Scientist: A methionine sits among valines, isoleucines and acidic residues at this site on the target, a D-alanine--poly(phosphoribitol) ligase subunit 2 family protein from Bacillota. Facing it is an 86-residue minibinder.

The target sequence is MGDSMEKLQVILNERFPEIDFNKEKTLVDSGLLDSVDVVNIIADIEEKFGIEVSMEYIDSENFNSIENIWKMLEEIKNEQ

The starting binder is SRAARRRRILAEKISLYRALLRAVRTGSMSRLLATLRQARAARIEEDVEVDIEEEKEEEGEEPGARRRRWRRILRWAFDYFTQPVQ

Computed backbone of the complex, before any changes:
Amino acid sequence: MGDSMEKLQVILNERFPEIDFNKEKTLVDSGLLDSVDVVNIIADIEEKFGIEVSMEYIDSENFNSIENIWKMLEEIKNEQ
Amino acid sequence: SRAARRRRILAEKISLYRALLRAVRTGSMSRLLATLRQARAARIEEDVEVDIEEEKEEEGEEPGARRRRWRRILRWAFDYFTQPVQ
Repeated sequence: MGDSMEKLQVILNERFPEIDFNKEKTLVDSGLLDSVDVVNIIADIEEKFGIEVSMEYIDSENFNSIENIWKMLEEIKNEQ
Repeated sequence: SRAARRRRILAEKISLYRALLRAVRTGSMSRLLATLRQARAARIEEDVEVDIEEEKEEEGEEPGARRRRWRRILRWAFDYFTQPVQ
């Protein structure tokens, strides 16, 4: 499976099987994901997508939904 | 100068952030603790030092206690790396 939203969905569902990423749009703001969860997601993304997520991308907006995470990934890939 | 100091502190935070991600990726408590000991030169909170000492002493720990400590240490590290450089 190449770099795709479906691949990101699989990664997130494996780590957080209790979260419905299709419905949740305030993951960080609502407290469903805390700072530790964000770090783990970043580590998974770097491993599985082979990209580097710099510290400047760490904010709640980028991690509030799977759509926002995917947009962040696209932005990073366009820069690299 | 103040600007030069800020650049050095930022470079250190970036280096420690990368080391933290490596530790998380391997699931290694010892790498995480080594990363945080390195950050002591950059001012670690006393709470993290207590958790480091507890790691050395905690054989036979409840299964959930190690995970709770791991998460506490990661939260501190994350908060440290996201603090503005003053």

Colleague: All the structures and outcomes here come from computation, not measurement. Each step mutates the incumbent, the best binder so far.

Scientist: Take F81→I in helix 3, where the phenylalanine grazes target M55. Is that likely to hurt the interaction?

Colleague: No, predicted binding improves greatly, and this becomes the incumbent. I81 also only grazes M55. Binder Y17 and L20 gain packing against target V53 and V39, respectively, while binder R18 loses its contact with E52 and its hydrogen bond to V53's backbone. Perhaps the smaller, branched side chain lets the helices settle differently.

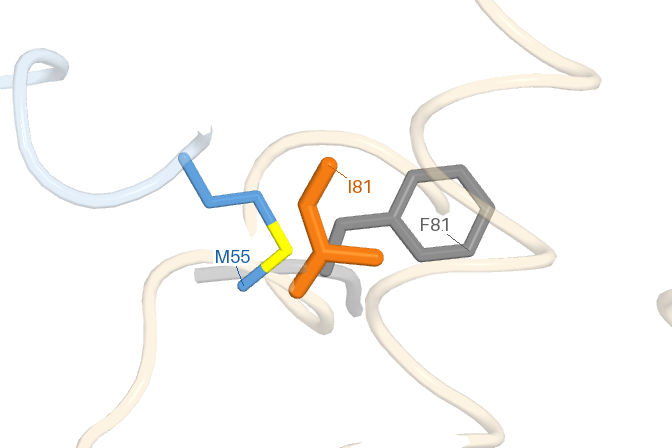
F81→I near target M55, with the old side chain gray, the new one orange and the target blue. The close-ups each come from a single predicted structure, whose polar contacts are dashed; a bond that most other predictions lack is treated as absent in the text.

Scientist: A42→L in helix 2 comes with D47→G in a loop, and neither original residue steadily touches the target. True or false: variant and incumbent bind about equally?

Colleague: False; the variant is predicted to bind better, so both mutations stay. Neither makes steady contact. Binder R18 regains target E52 and binder R75 meets V36, while binder K13 and I14 leave M55 and Y17 loses its packing against V53. The benefit seems indirect, and neither mutation can be credited alone.

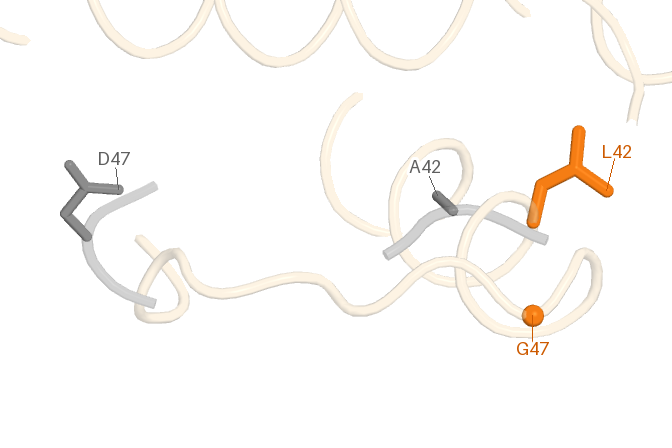
A42→L and D47→G, with the old binder laid onto the new pose.

Scientist: F78 in helix 3 rests against target S35, V39 and I58. Up, down or flat: how does F78→Y affect binding?

Colleague: Flat, in the prediction, so F78 stays. Tyrosine keeps the same partners, suggesting that its hydroxyl fits but adds little.

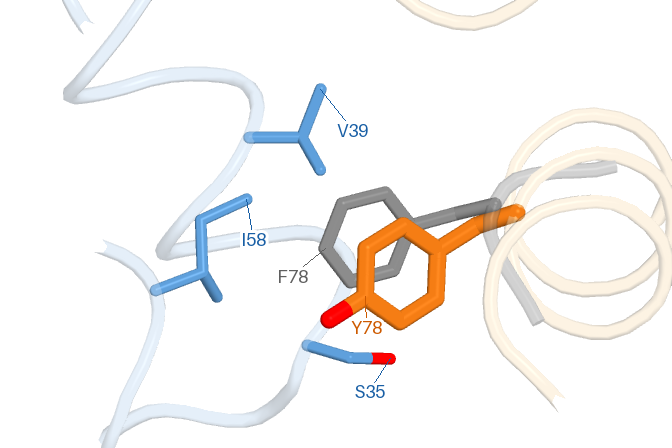
F78→Y with target S35, V39 and I58.

Scientist: K13 in helix 1 just brushes target M55. Does K13→T bind less well than the incumbent?

Colleague: No, it is expected to bind about as well, and the incumbent stands. Threonine nestles against M55, but that small contact apparently matters little.

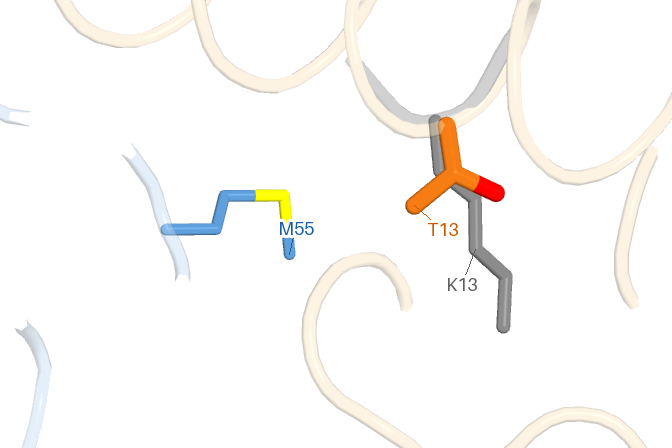
K13→T beside target M55.

Scientist: R18 in helix 1 forms a salt bridge with target E46 and leans on E52, while I81 skims target M55. Which way does binding move with R18→G plus I81→E?

Colleague: Sharply downward, by the prediction, and the pair is dropped. No reliable bound arrangement emerges. Glycine removes a positive side chain and can destabilize a helix, while glutamate puts charge at a hydrophobic position; either could be responsible.

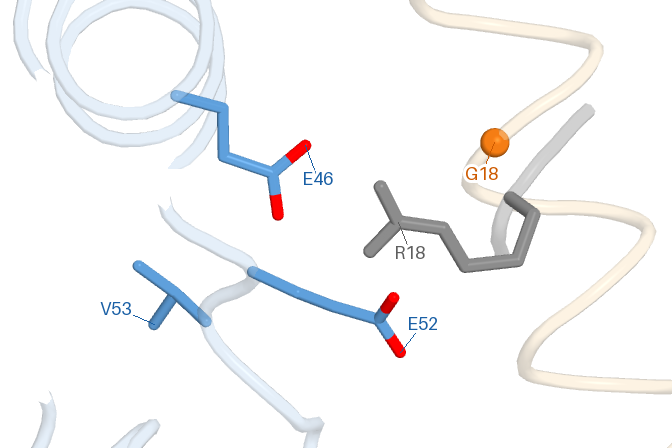
R18→G laid onto the earlier pose, with target E46, E52 and V53.

Scientist: Would R18→E alone, replacing that partner of target E46, count as affinity maturation?

Colleague: No, predicted affinity erodes severely, so R18 stays. Glutamate finds no lasting contact and the binder shifts: its Y17 loses target S54, and its L21 and V24 lose A43. Repulsion from target E46 and E52 is a plausible cause.

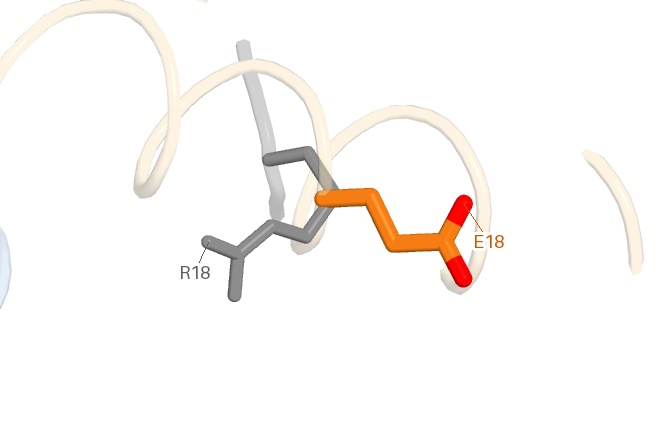
R18→E, with the old binder laid onto the new pose.

Scientist: L74 in helix 3 sits against target V36. Is L74→W likely to hurt?

Colleague: Yes, modelled binding is far worse, and leucine remains. Tryptophan reaches target S35, V36 and V39, and binder L21 gains V39, but binder V24 loses A43 and R75 loses V36. The bulky ring may disturb its neighbors' fit despite touching more of the target itself.

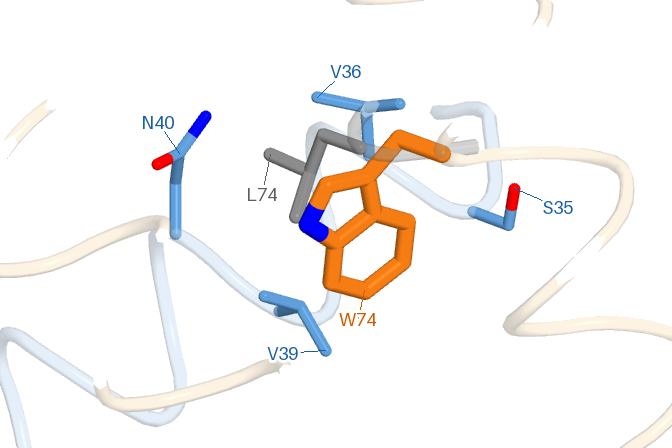
L74→W with target S35, V36, V39 and N40.

Scientist: K13→M replaces the lysine at the fringe of target M55. I claim it binds about as well as the incumbent. True or false?

Colleague: True, as computed, and K13 is retained. Methionine also makes only glancing contact with M55, so this position probably contributes little.

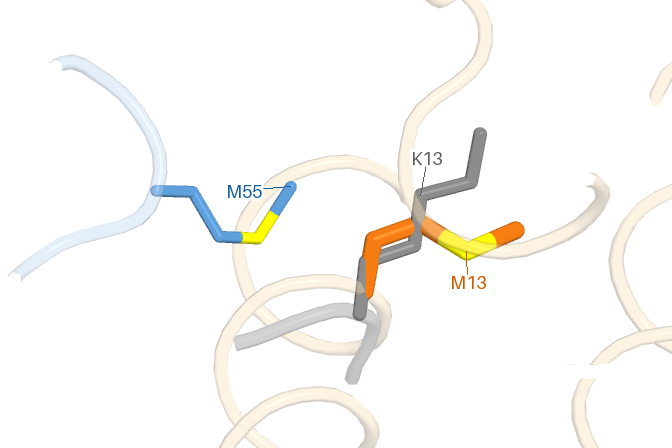
K13→M beside target M55.

Scientist: L21 in helix 1 lies against target I42 and A43, and D79 in helix 3 scarcely reaches target S35. Up, down or flat for L21→Q with D79→I?

Colleague: Far down, in the prediction, so neither is kept. Q21 hydrogen-bonds to target E46, I79 has no stable partner, and binder R18 gains a salt bridge to E52. Losing leucine's hydrophobic packing could explain the drop, but D79→I may share the blame.

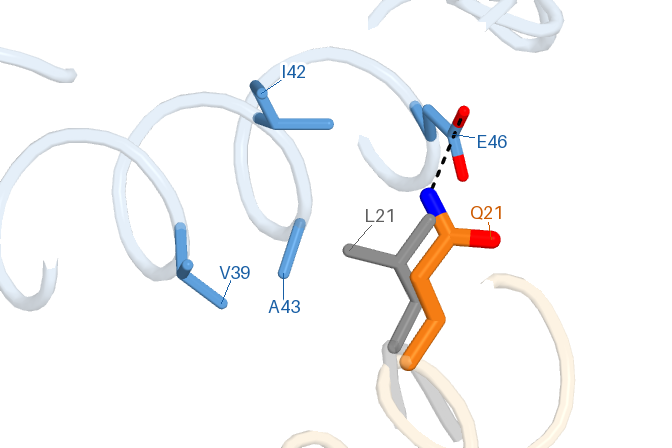
L21→Q with target V39, I42, A43 and E46.

Scientist: R18→Y puts an aromatic ring where arginine meets target E46 and E52. Does it bind less well than the incumbent?

Colleague: Yes, predicted binding is much weaker, and the incumbent holds. Tyrosine touches and hydrogen-bonds to E52, but the E46 salt bridge disappears and binder L21 loses target A43. A neutral hydrogen bond seems a poor substitute for the charge pair.

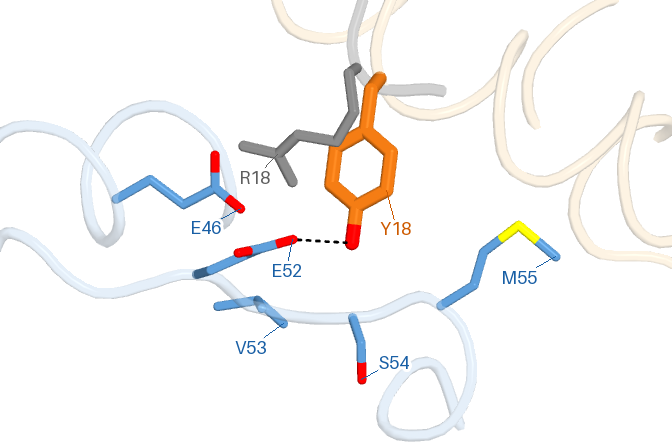
R18→Y with target E46, E52, V53, S54 and M55.

Scientist: Y17 in helix 1 hydrogen-bonds to the backbone of target V53 and lies across S54, M55 and I58. Which direction does binding move with Y17→A?

Colleague: Hardly anywhere, by the prediction, and Y17 stays. Alanine keeps only M55, but binder I14 now reaches M55 too, and binder F78 adds target V38 and I42. Those gains may offset the missing ring.

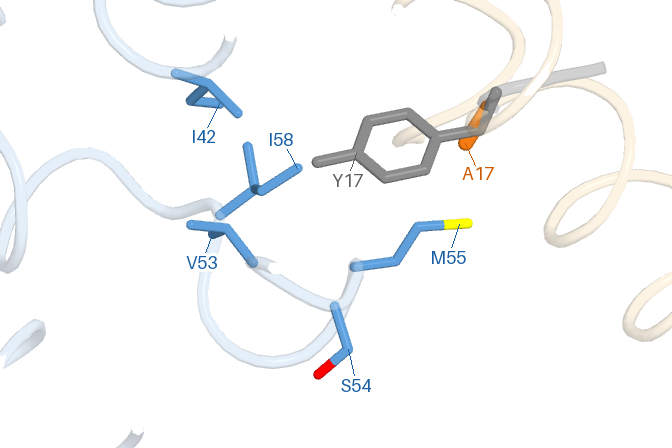
Y17→A with target I42, V53, S54, M55 and I58.

Scientist: F78→D puts a charge where the ring contacts target S35, V39 and I58. Would that mature affinity?

Colleague: No, computed affinity stays about flat, leaving the incumbent in place. Aspartate hydrogen-bonds to S35 and sits against S35 and V36, while binder L20 picks up target V39. These contacts may compensate for the lost aromatic packing.

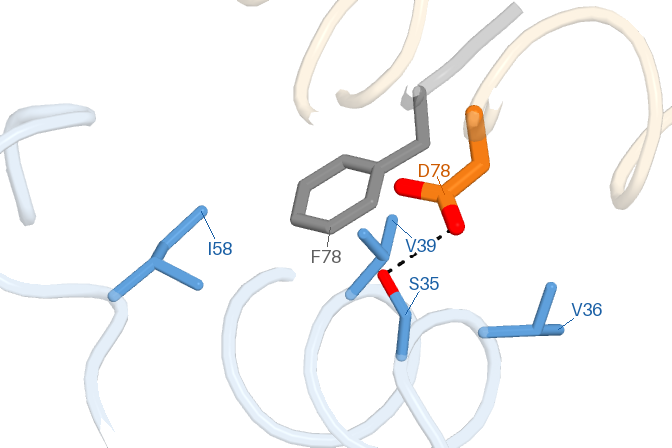
F78→D with target S35, V36, V39 and I58.

Scientist: Binder E58 lies in a loop, without steady target contact. Is E58→V likely to hurt?

Colleague: No, it is predicted to help, and the variant becomes the incumbent. Valine has no steady partner on the target either, so the contacts do not explain the gain.

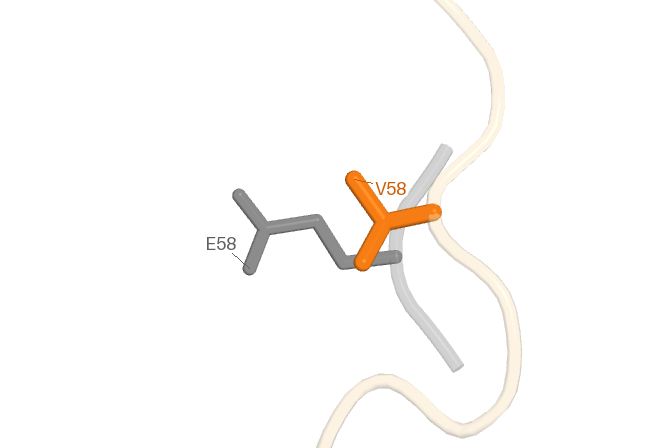
E58→V in the binder.

Scientist: I81→S replaces the isoleucine that lightly touches target M55. True or false: binding is about equal?

Colleague: False; predicted binding is far worse, with no dependable placement on the target, so I81 stays. Serine is small and polar, and the binder may need hydrophobic bulk here to support its binding shape.

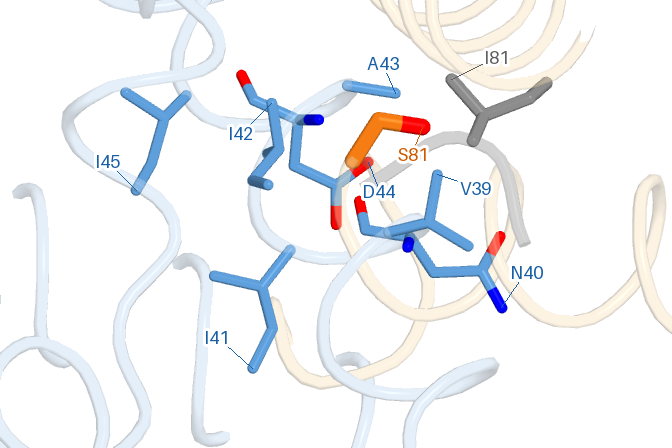
I81→S laid onto the earlier pose, with target residues V39 through I45.

Scientist: R18→N changes the partner of target E46 and E52, while I81→F restores the starting residue at the edge of target M55. Up, down or flat?

Colleague: Steeply down, as modelled, and both are discarded. N18 has no lasting contact, while F81 presses against M55. Binder R25 takes up a salt bridge to target E46, but binder L21 loses A43 and R71 loses its bridge to D37. Earlier steps suggest that both mutations could contribute.

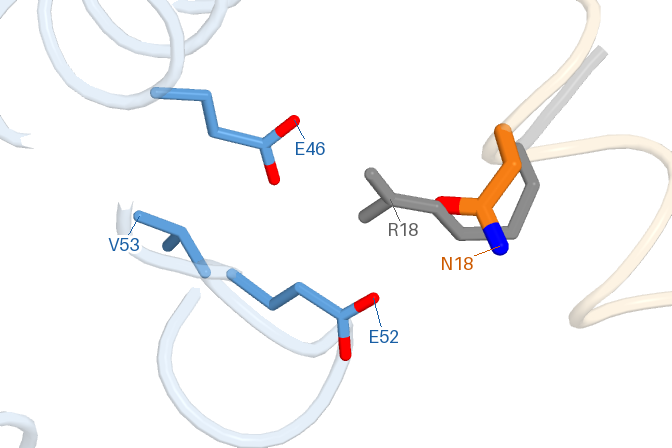
R18→N with target E46, E52 and V53.

Scientist: Y17→F removes the hydroxyl from the residue bonded to target V53's backbone, and I81→V shortens the side chain near target M55. Does this pair bind less well?

Colleague: No, about as well in the prediction, and the incumbent is unchanged. F17 keeps M55 and I58, V81 still brushes M55, and binder R18 now hydrogen-bonds to V53's backbone. That bond may replace tyrosine's, while valine preserves isoleucine's branched, hydrophobic character.

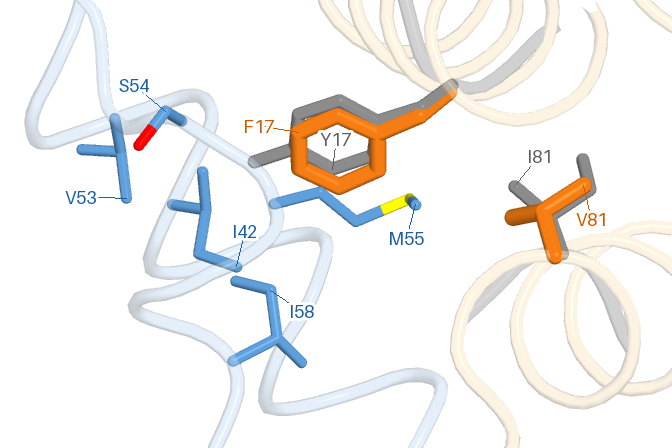
Y17→F and I81→V with target I42, V53, S54, M55 and I58.

Scientist: R18→L places a hydrophobic side chain where arginine engages target E46 and E52. Which way does binding move?

Colleague: Far downward, as computed, so arginine remains. No convincing complex emerges. Leucine suits a helix but cannot pair with E46, which again points to the positive charge.

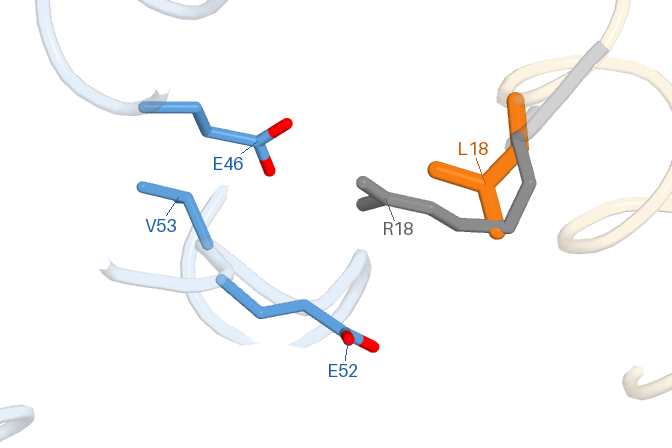
R18→L laid onto the earlier pose, with target E46, E52 and V53.

Scientist: Which design is best overall?

Colleague: The one carrying F81→I, A42→L, D47→G and E58→V. It is predicted to bind far better than the start, with a confidently modelled interface.

Its sequence is SRAARRRRILAEKISLYRALLRAVRTGSMSRLLATLRQARALRIEEGVEVDIEEEKEVEGEEPGARRRRWRRILRWAFDYITQPVQ

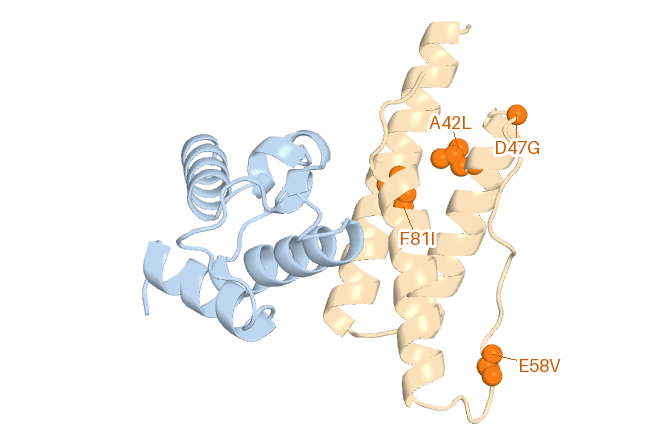
The final complex, with the target pale blue, the binder pale orange and side chains that differ from the start as orange spheres.

Scientist: What does this target want from a binder?

Colleague: The predictions favor a hydrophobic center flanked by positive charges. On binder helix 1, R18 pairs with target E46, and every variant replacing it fares far worse. Binder L21 covers target I42 and A43, with V24 against N40 and A43. On helix 3, R71 bridges to target D34 and D37, and R75 to D34, although neither arginine is varied here. Binder L74 fits against target V36 and V39, D79 hydrogen-bonds to S35, and T82 meets I58.

Binder position 81 favors a branched aliphatic residue despite its slight contact: isoleucine, or perhaps valine. Positions 17 and 78 touch the target broadly yet tolerate the replacements tried, as does peripheral position 13, and positions without steady contact can still bring gains. For predicted binding, keep arginine at 18 and avoid tryptophan at 74, serine or phenylalanine at 81, and the combination of glutamine at 21 with isoleucine at 79.